# Refining a minibinder against a YCII-related domain

The target is a YCII-related domain-containing protein, possibly one domain of it: MEFVVFYTLREGADRARVLEVYPRHKAYYEAFRAHGGGLLALGPFQTPDPAASSMGLFSSREDAERFIADDPFVLEGLAEPRVLEWNAVRFT

The starting binder has 85 residues: GMSPKEQLLDLVEKAINAPSEEEEAKYLAKMEEVAKKNGYSEELVKSLRTFVKGMREELEKSEFKFEVSDELLFFIYAVISMLNR

A model of the two together, with the target as the first chain:
Amino acid sequence: MEFVVFYTLREGADRARVLEVYPRHKAYYEAFRAHGGGLLALGPFQTPDPAASSMGLFSSREDAERFIADDPFVLEGLAEPRVLEWNAVRFT
Amino acid sequence: GMSPKEQLLDLVEKAINAPSEEEEAKYLAKMEEVAKKNGYSEELVKSLRTFVKGMREELEKSEFKFEVSDELLFFIYAVISMLNR
């Protein structure tokens, strides 16, 4: 089982502020992975979607919750996260 | 030819990865010139300059090495396109 976090930009989020905060967000997720955090993938959608602006994929709910708790985008009030449980079937 | 947006992205990436403050300043100056010639706002230019500074600070502070990747450039491209000035 894998855990998906969808992020939506809060209404009124300024794109300039998103860009200003992004370096901290990048340093954060790099450190999270370097310290053994179960972040499998992360990134924005190419085209805006009503469901989310970006998503992350996690190996456990605990890691997903831990990640979003200290994510600079969440702490700065720019993004609203929600966790979904995904019964993925992998092909290859 | 690269589009003005692609030129901005290229220059921002080079500024972030510049080996010295002198080279960083050269790339930022070129980025500002491209933005000005193509009608991008001073607010966008300020935001990109702040972004470059922020990325360089986080790269310097990190206990571990990380790199600017193509995914980061896609994020910046999306933001520049939304600001579209």
């Amino acid at each position: 089982m894998e855990f998906v976090v969808f992020y939506t930009l809060r209404e009124g989020a300024d794109r300039a502020r998103v860009l200003e905060v992004y370096p901290r967000h990048k340093a954060y997720y790099e450190a999270f992975r370097a310290h053994g955090g179960g972040l499998l993938a992360l990134g924005p959608f190419q085209t805006p979607d009503p469901a989310a602006s970006s998503m992350g994929l996690f190996s456990s709910r605990e890691d997903a919750e831990r990640f979003i708790a200290d994510d600079p985008f969440v702490l700065e009030g720019l993004a609203e996260p929600r966790v979904l449980e995904w019964n993925a079937v992998r092909f290859t | 030819g690269m589009s003005p947006k692609e030129q901005l992205l290229d220059l921002v990436e080079k500024a972030i990865n510049a080996p010295s403050e002198e080279e960083e300043a050269k790339y930022l100056a070129k980025m500002e010139e491209v933005a000005k010639k193509n009608g991008y706002s001073e607010e966008l230019v300020k935001s990109l300059r702040t972004f470059v500074k922020g990325m360089r600070e986080e790269l310097e502070k990190s206990e571990f090495k990380f790199e600017v990747s193509d995914e980061l450039l896609f994020f910046i491209y999306a933001v520049i396109s939304m600001l579209n000035r």

The site centers on a helical stretch of the target from Arg15 to His35, with nearby strand and loop residues such as Pro44. The binder meets it with helix 3, helix 4 and the loop between them. All structures and binding outcomes here are computed, not measured, and may be mistaken. The starting design is the first lead, and each variant is made from and compared with the current lead.

## 1. Met55Ile, Phe64Ile, Glu67Asp and Phe75Leu

With these four substitutions, the modelled interface deteriorates sharply. In the lead, Met55 rests on target Pro23 and Lys26, Phe64 on Ala31 and Ala34, and Phe75 on Val18, Tyr22 and Pro44, while Glu67's backbone hydrogen-bonds to Lys26. The variant cannot be placed reliably, and no single substitution can be blamed.

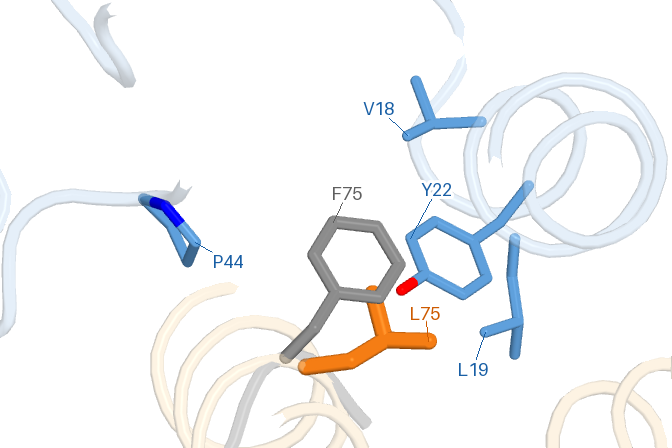
Phe75Leu, with the old side chain gray, the new one orange, and target Val18, Leu19, Tyr22 and Pro44 blue. In every panel, a dashed line is a polar contact in that particular model; a bond that most other predictions lack is treated as absent in the text.

## 2. Phe66Gln and Phe75Lys

This pair is predicted to weaken binding greatly, leaving no dependable pose. The lead's loop residue Phe66 lies along target Lys26, Ala27 and Glu30, and Phe75 covers a hydrophobic patch. Polar replacements probably suit these surfaces poorly.

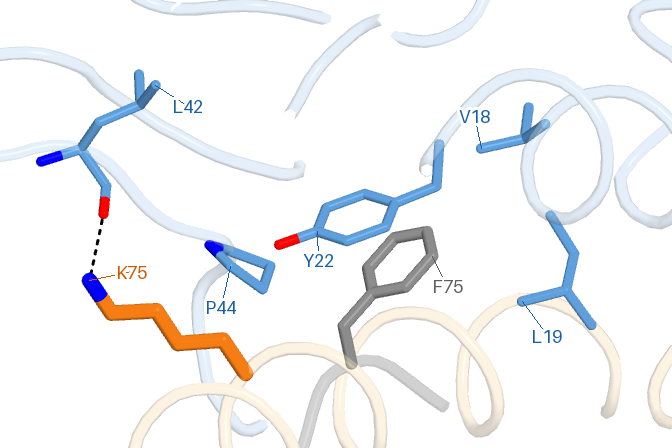
Phe75Lys beside target Val18, Leu19, Tyr22, Leu42 and Pro44.

## 3. Glu33Arg, Glu57Asp, Phe64Pro and Phe66Val

The variant is far inferior by the score, and its placement is uncertain. Binder Glu33 and Glu57 have no lasting target contacts, so suspicion falls on the loop. It loses rings that lie against the target helix and gains a proline that may constrain its backbone.

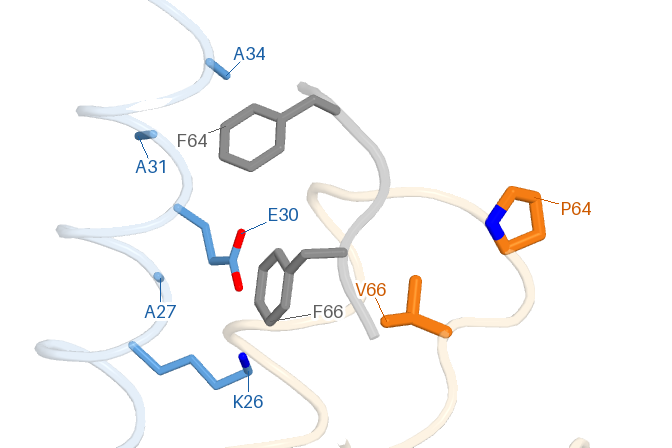
Phe66Val and Phe64Pro, laid onto the earlier pose, with target Lys26, Ala27, Glu30, Ala31 and Ala34.

## 4. Leu72Gln, Phe75Tyr, Ile76Leu and Leu83Met

The modelled interface is about as good as before, so the lead stays. Gln72 gives up target Tyr22, keeps Lys26 and hydrogen-bonds to Tyr29. Tyr75 retains Tyr22 and Pro44 but trades Val18 for Phe73. Leu76 and Met83 sit more closely on target Leu19 and Arg15, respectively. Gains and losses may cancel.

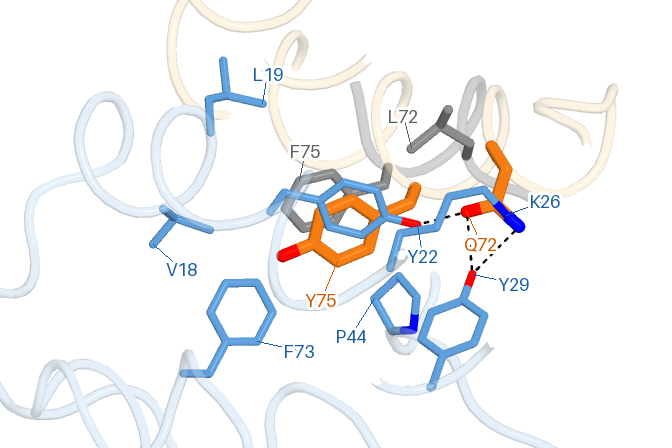
Phe75Tyr and Leu72Gln among target Val18, Tyr22, Lys26, Tyr29, Pro44 and Phe73.

## 5. Glu58Gln, Phe66Leu, Glu67Lys and Leu83Ile

By the model, this variant is much less likely to bind, and no clear pose emerges. The lead's Glu58 lies against target Pro23, Arg24 and Ala27. Removing acidic side chains near the target's Arg24 and Lys26 could be costly, as could losing the binder's Phe66 ring.

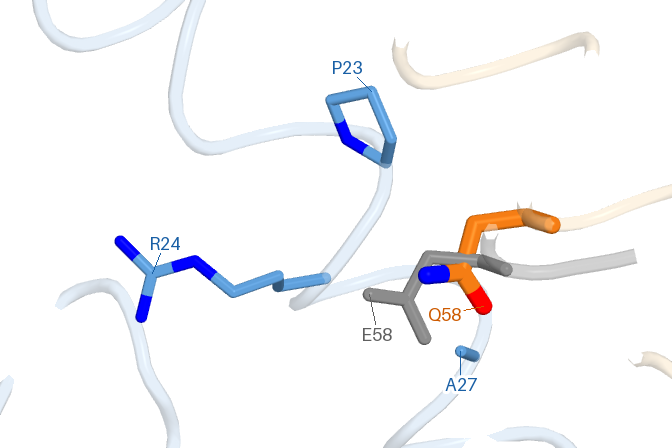
Glu58Gln with target Pro23, Arg24 and Ala27.

## 6. Glu67Asn and Leu83Phe

The modelled interface improves, and this variant becomes the current lead. Asn67 preserves the backbone hydrogen bond to target Lys26. Where Leu83 only grazes target Arg15, Phe83 settles against both Asp14 and Arg15. The broader ring plausibly explains the gain, though it is not tested alone.

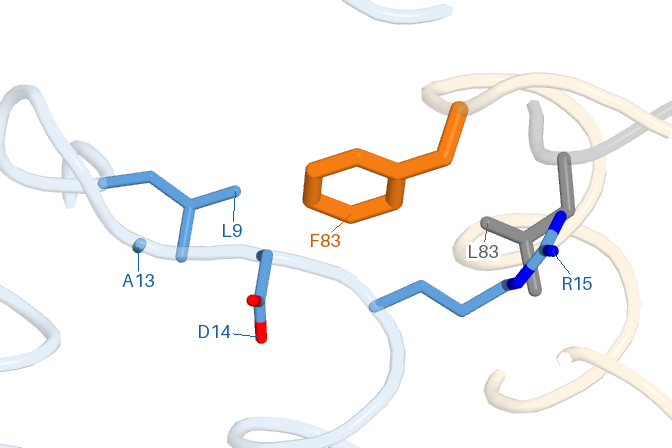
Leu83Phe, with the old binder laid onto the new pose, near target Leu9, Ala13, Asp14 and Arg15.

## 7. Phe64Val, Asn67Glu, Glu71Asp and Ile76Leu

Together these are predicted to strengthen binding, and all are carried forward. Val64 sits on target Ala31 and Ala34, whereas Phe64 in the lead meets Ala34 and His35. Glu71 has no stable contact, but the shorter Asp71 forms a salt bridge with target Lys26 and a hydrogen bond to Tyr29, despite the nearby negative charge of Glu30. The restored Glu67 keeps its backbone bond, and Leu76 brushes target Leu19.

Elsewhere, binder Glu43 pairs with target Arg15, binder Leu48 reaches Leu19, and binder Phe74 replaces Phe75 on Pro44. The credit cannot be divided among the substitutions.

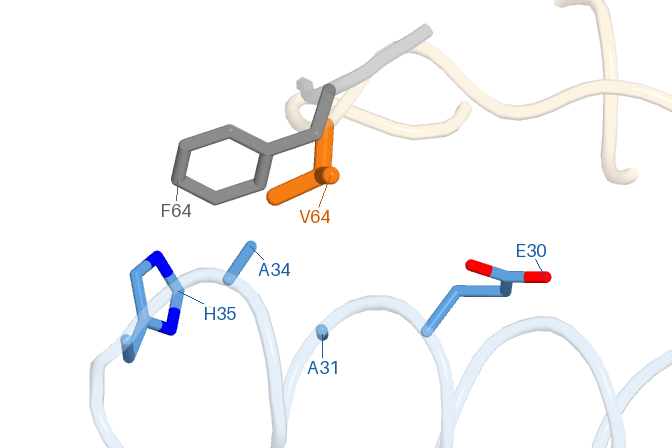
Phe64Val with target Glu30, Ala31, Ala34 and His35.

## 8. Leu44Ile, Phe51Ala, Ser69Arg and Phe75Ala

Predicted binding weakens drastically, with no trustworthy pose. In the lead, Leu44 touches target Arg15 and Ser69 makes no regular contact. Binder Phe51 and Phe75 share target Leu19 and Tyr22, so cutting both to alanine probably hollows out the interface's hydrophobic center.

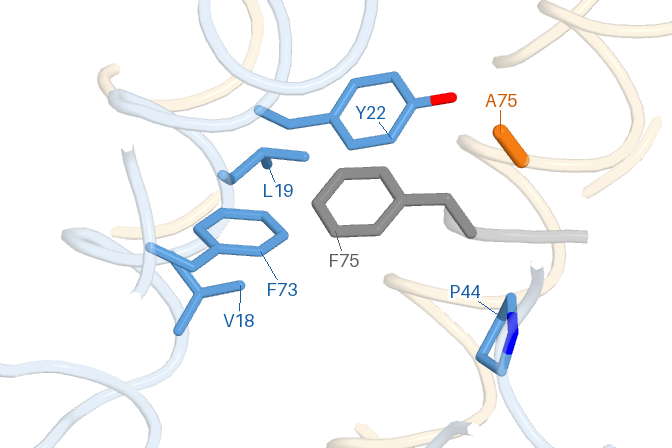
Phe75Ala near target Val18, Leu19, Tyr22, Pro44 and Phe73.

## 9. Ser47Ile and Phe66Pro

The result is much inferior by the score, and the model cannot settle on a placement. Binder Ser47 only skims target Ala16 and Leu19. The likelier cause is proline at 66, which removes the ring lying over target Lys26, Ala27 and Glu30 and restricts the loop.

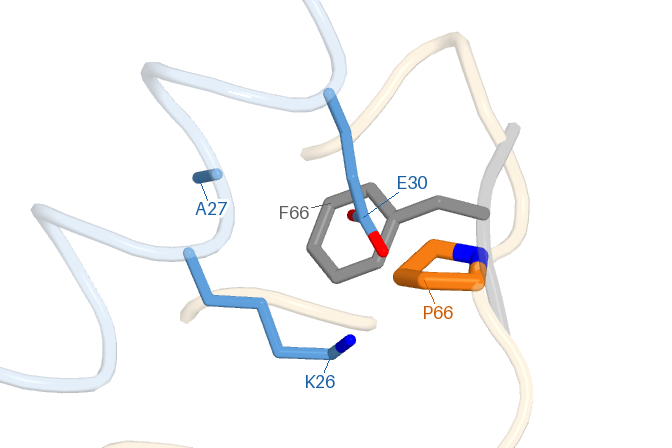
Phe66Pro against target Lys26, Ala27 and Glu30.

## 10. Asn38His and Arg85Gln

Predicted binding is essentially unchanged, and neither substitution is kept. Binder position 38, in helix 2, makes no consistent contact with either side chain. Gln85, like Arg85, only grazes target Arg15. Both positions appear peripheral.

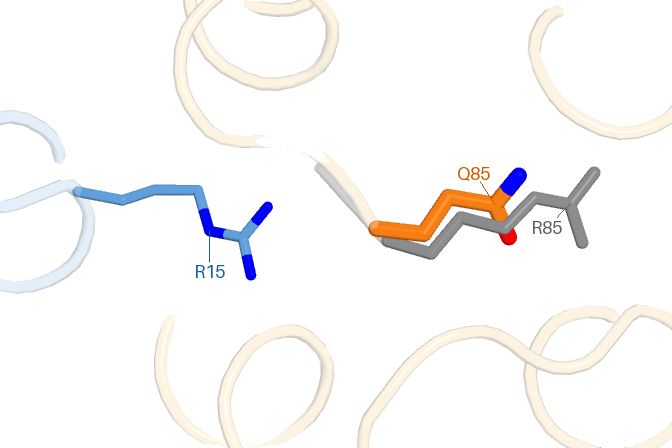
Arg85Gln near target Arg15.

## 11. Phe51Trp and Gly54Leu

The modelled interface deteriorates substantially. Trp51 keeps Phe51's contacts with target Leu19, Tyr22 and Pro23 and adds a hydrogen bond to the Leu19 backbone. Leu54 presses on target Glu20 and Pro23, where glycine only skims Pro23. However, binder Leu44, Leu48 and Met55 lose their contacts with Arg15, Leu19 and Tyr22, respectively. The added bulk may lever helix 3 away.

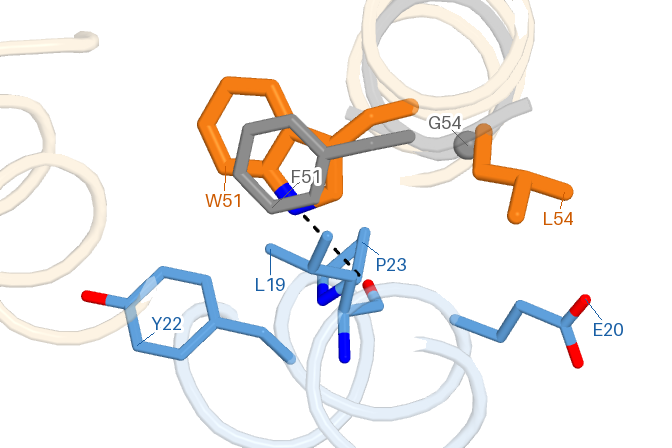
Phe51Trp and Gly54Leu with target Leu19, Glu20, Tyr22 and Pro23.

## 12. Glu43Asn, Phe51Leu, Gly54Ala and Met55Ile

This variant is far less likely to bind, by the model, and lacks a reliable pose. It removes the acid paired with target Arg15 and reshapes the binder residues surrounding target Pro23. A snug fit along helix 3 may be spoiled even though the replacements at 51, 54 and 55 are nonpolar.

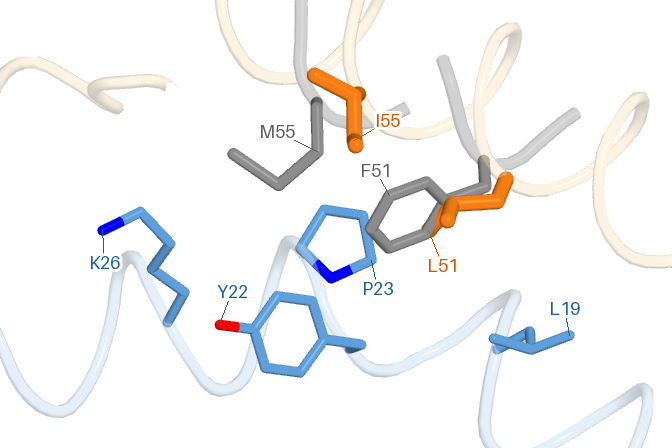
Phe51Leu and Met55Ile beside target Leu19, Tyr22, Pro23 and Lys26.

## 13. Met55Glu

This substitution alone is predicted to weaken binding severely, and the pose becomes uncertain. Met55 nestles against target Tyr22, Pro23 and Lys26. Glutamate might seem a good partner for the lysine, but burying its charge beside the tyrosine and proline rings probably costs too much.

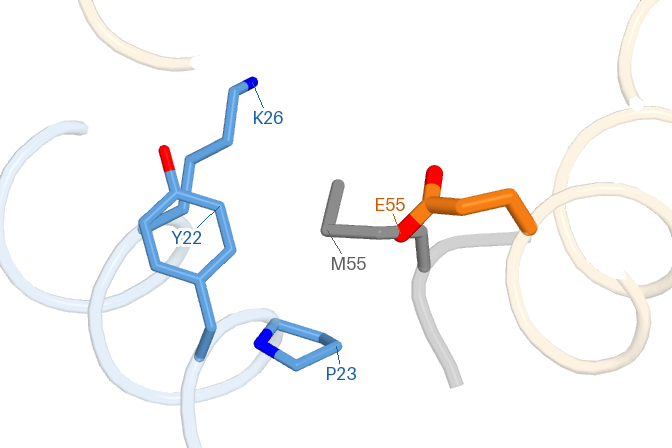
Met55Glu with target Tyr22, Pro23 and Lys26.

## 14. Glu43Gln

The variant is level with the current lead by the score and is not adopted. Gln43 loses the salt bridge to target Arg15 and finds no lasting replacement. That ion pair apparently contributes little, perhaps because water competes for both charges.

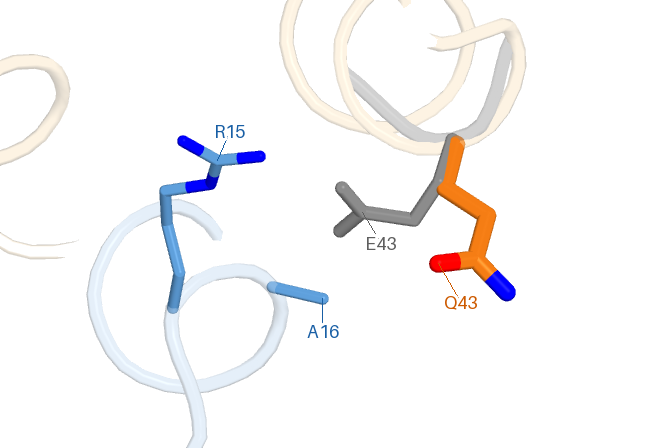
Glu43Gln near target Arg15 and Ala16.

## 15. Glu58Asp

The modelled interface deteriorates steeply, and no convincing pose remains. Aspartate keeps the charge but is one methylene shorter, suggesting that Glu58 needs its reach to lie along target Pro23, Arg24 and Ala27.

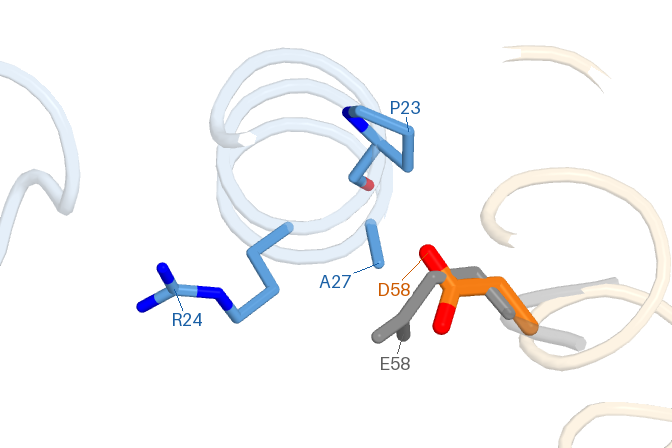
Glu58Asp, laid onto the earlier pose, with target Pro23, Arg24 and Ala27.

## 16. Leu72Val

By the model, this variant is more likely to bind, and it becomes the current lead. Leu72 makes only glancing contact with target Tyr22, whereas Val72 fits against both Tyr22 and Lys26. The compact side chain may let helix 4 seat better, although binder Leu48 loses touch with target Leu19.

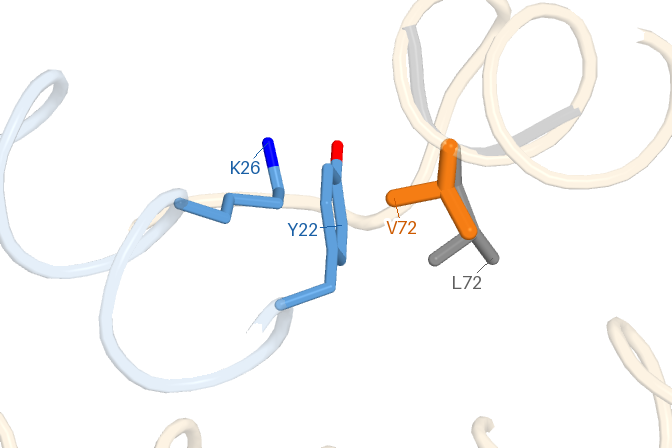
Leu72Val beside target Tyr22 and Lys26.

## 17. Leu44Ile, Asp71Pro, Phe75Tyr and Met82Leu

The combination is far inferior by the score. Ile44 withdraws from target Arg15, and Pro71 loses the bonds to Lys26 and Tyr29. Tyr75 exchanges target Leu19 for Pro44, while Leu82 keeps Pro48 but trades Leu9 and Ser53 for Arg15. Binder Met55, Ala78 and Phe83 also shed contacts. Since variant 4 tolerates Tyr75, the other substitutions may matter more.

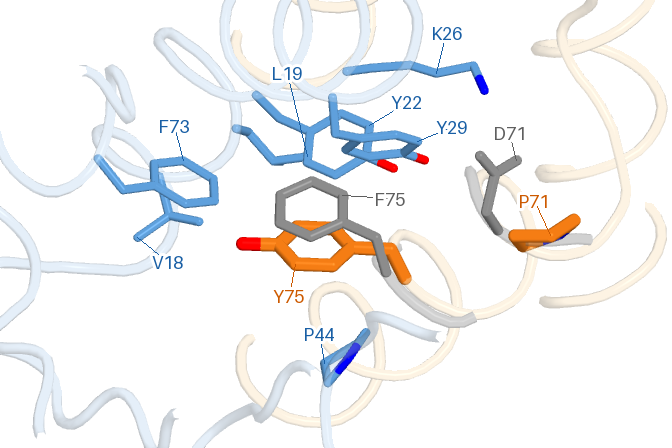
Phe75Tyr and Asp71Pro among target Val18, Leu19, Tyr22, Lys26, Tyr29 and Pro44.

## 18. Asp71Val

Valine here is predicted to weaken binding. It merely brushes target Tyr22, Lys26 and Tyr29, and cannot form aspartate's salt bridge or hydrogen bond. Binder Phe74 also leaves target Pro44, while Ser47 gains Leu19 and Asn84 gains a backbone hydrogen bond with Arg15. Asp71's polar bonds seem to outweigh any repulsion from target Glu30.

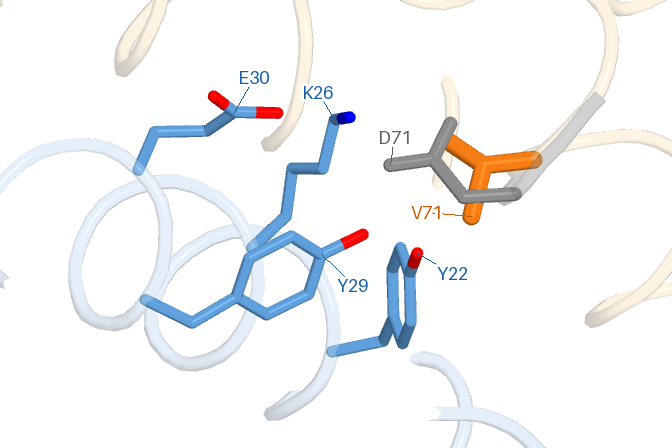
Asp71Val with target Tyr22, Lys26, Tyr29 and Glu30.

## What the predictions favor

Variant 16 is the best design overall, far superior to the start by the score and with a confidently modelled interface. It carries Phe64Val, Glu71Asp, Leu72Val, Ile76Leu and Leu83Phe.

Its sequence is: GMSPKEQLLDLVEKAINAPSEEEEAKYLAKMEEVAKKNGYSEELVKSLRTFVKGMREELEKSEVKFEVSDDVLFFLYAVISMFNR

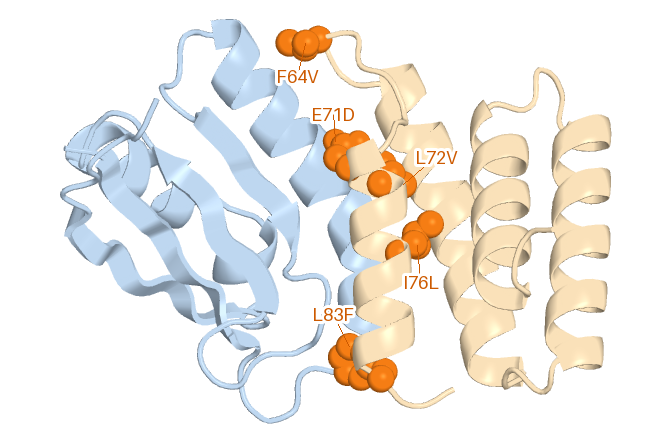
The final complex, with the target pale blue, the binder pale orange and side chains that differ from the start as orange spheres.

The predictions favor a close hydrophobic fit around target Leu19, Tyr22 and Pro23, supplied by binder Phe51, Met55, Phe75 and a compact Val72. Around target Lys26, they favor Phe66, the backbone hydrogen bond from position 67, and Asp71, which also engages Tyr29. Binder position 58 prefers glutamate's full length.

At the margins, the best design places Val64 on target Ala31 and Ala34, Met82 near Leu9 and Pro48, and Phe83 on Leu9, Asp14 and Arg15, though none is tested alone. Binder positions 38, 43 and 85 tolerate the changes tried.

The model argues against a charge at binder position 55, a shorter acid at 58 and a nonpolar residue at 71. Evidence from combined substitutions also warns against crowding positions 51 and 54 or removing the aromatic rings at 51, 66 and 75.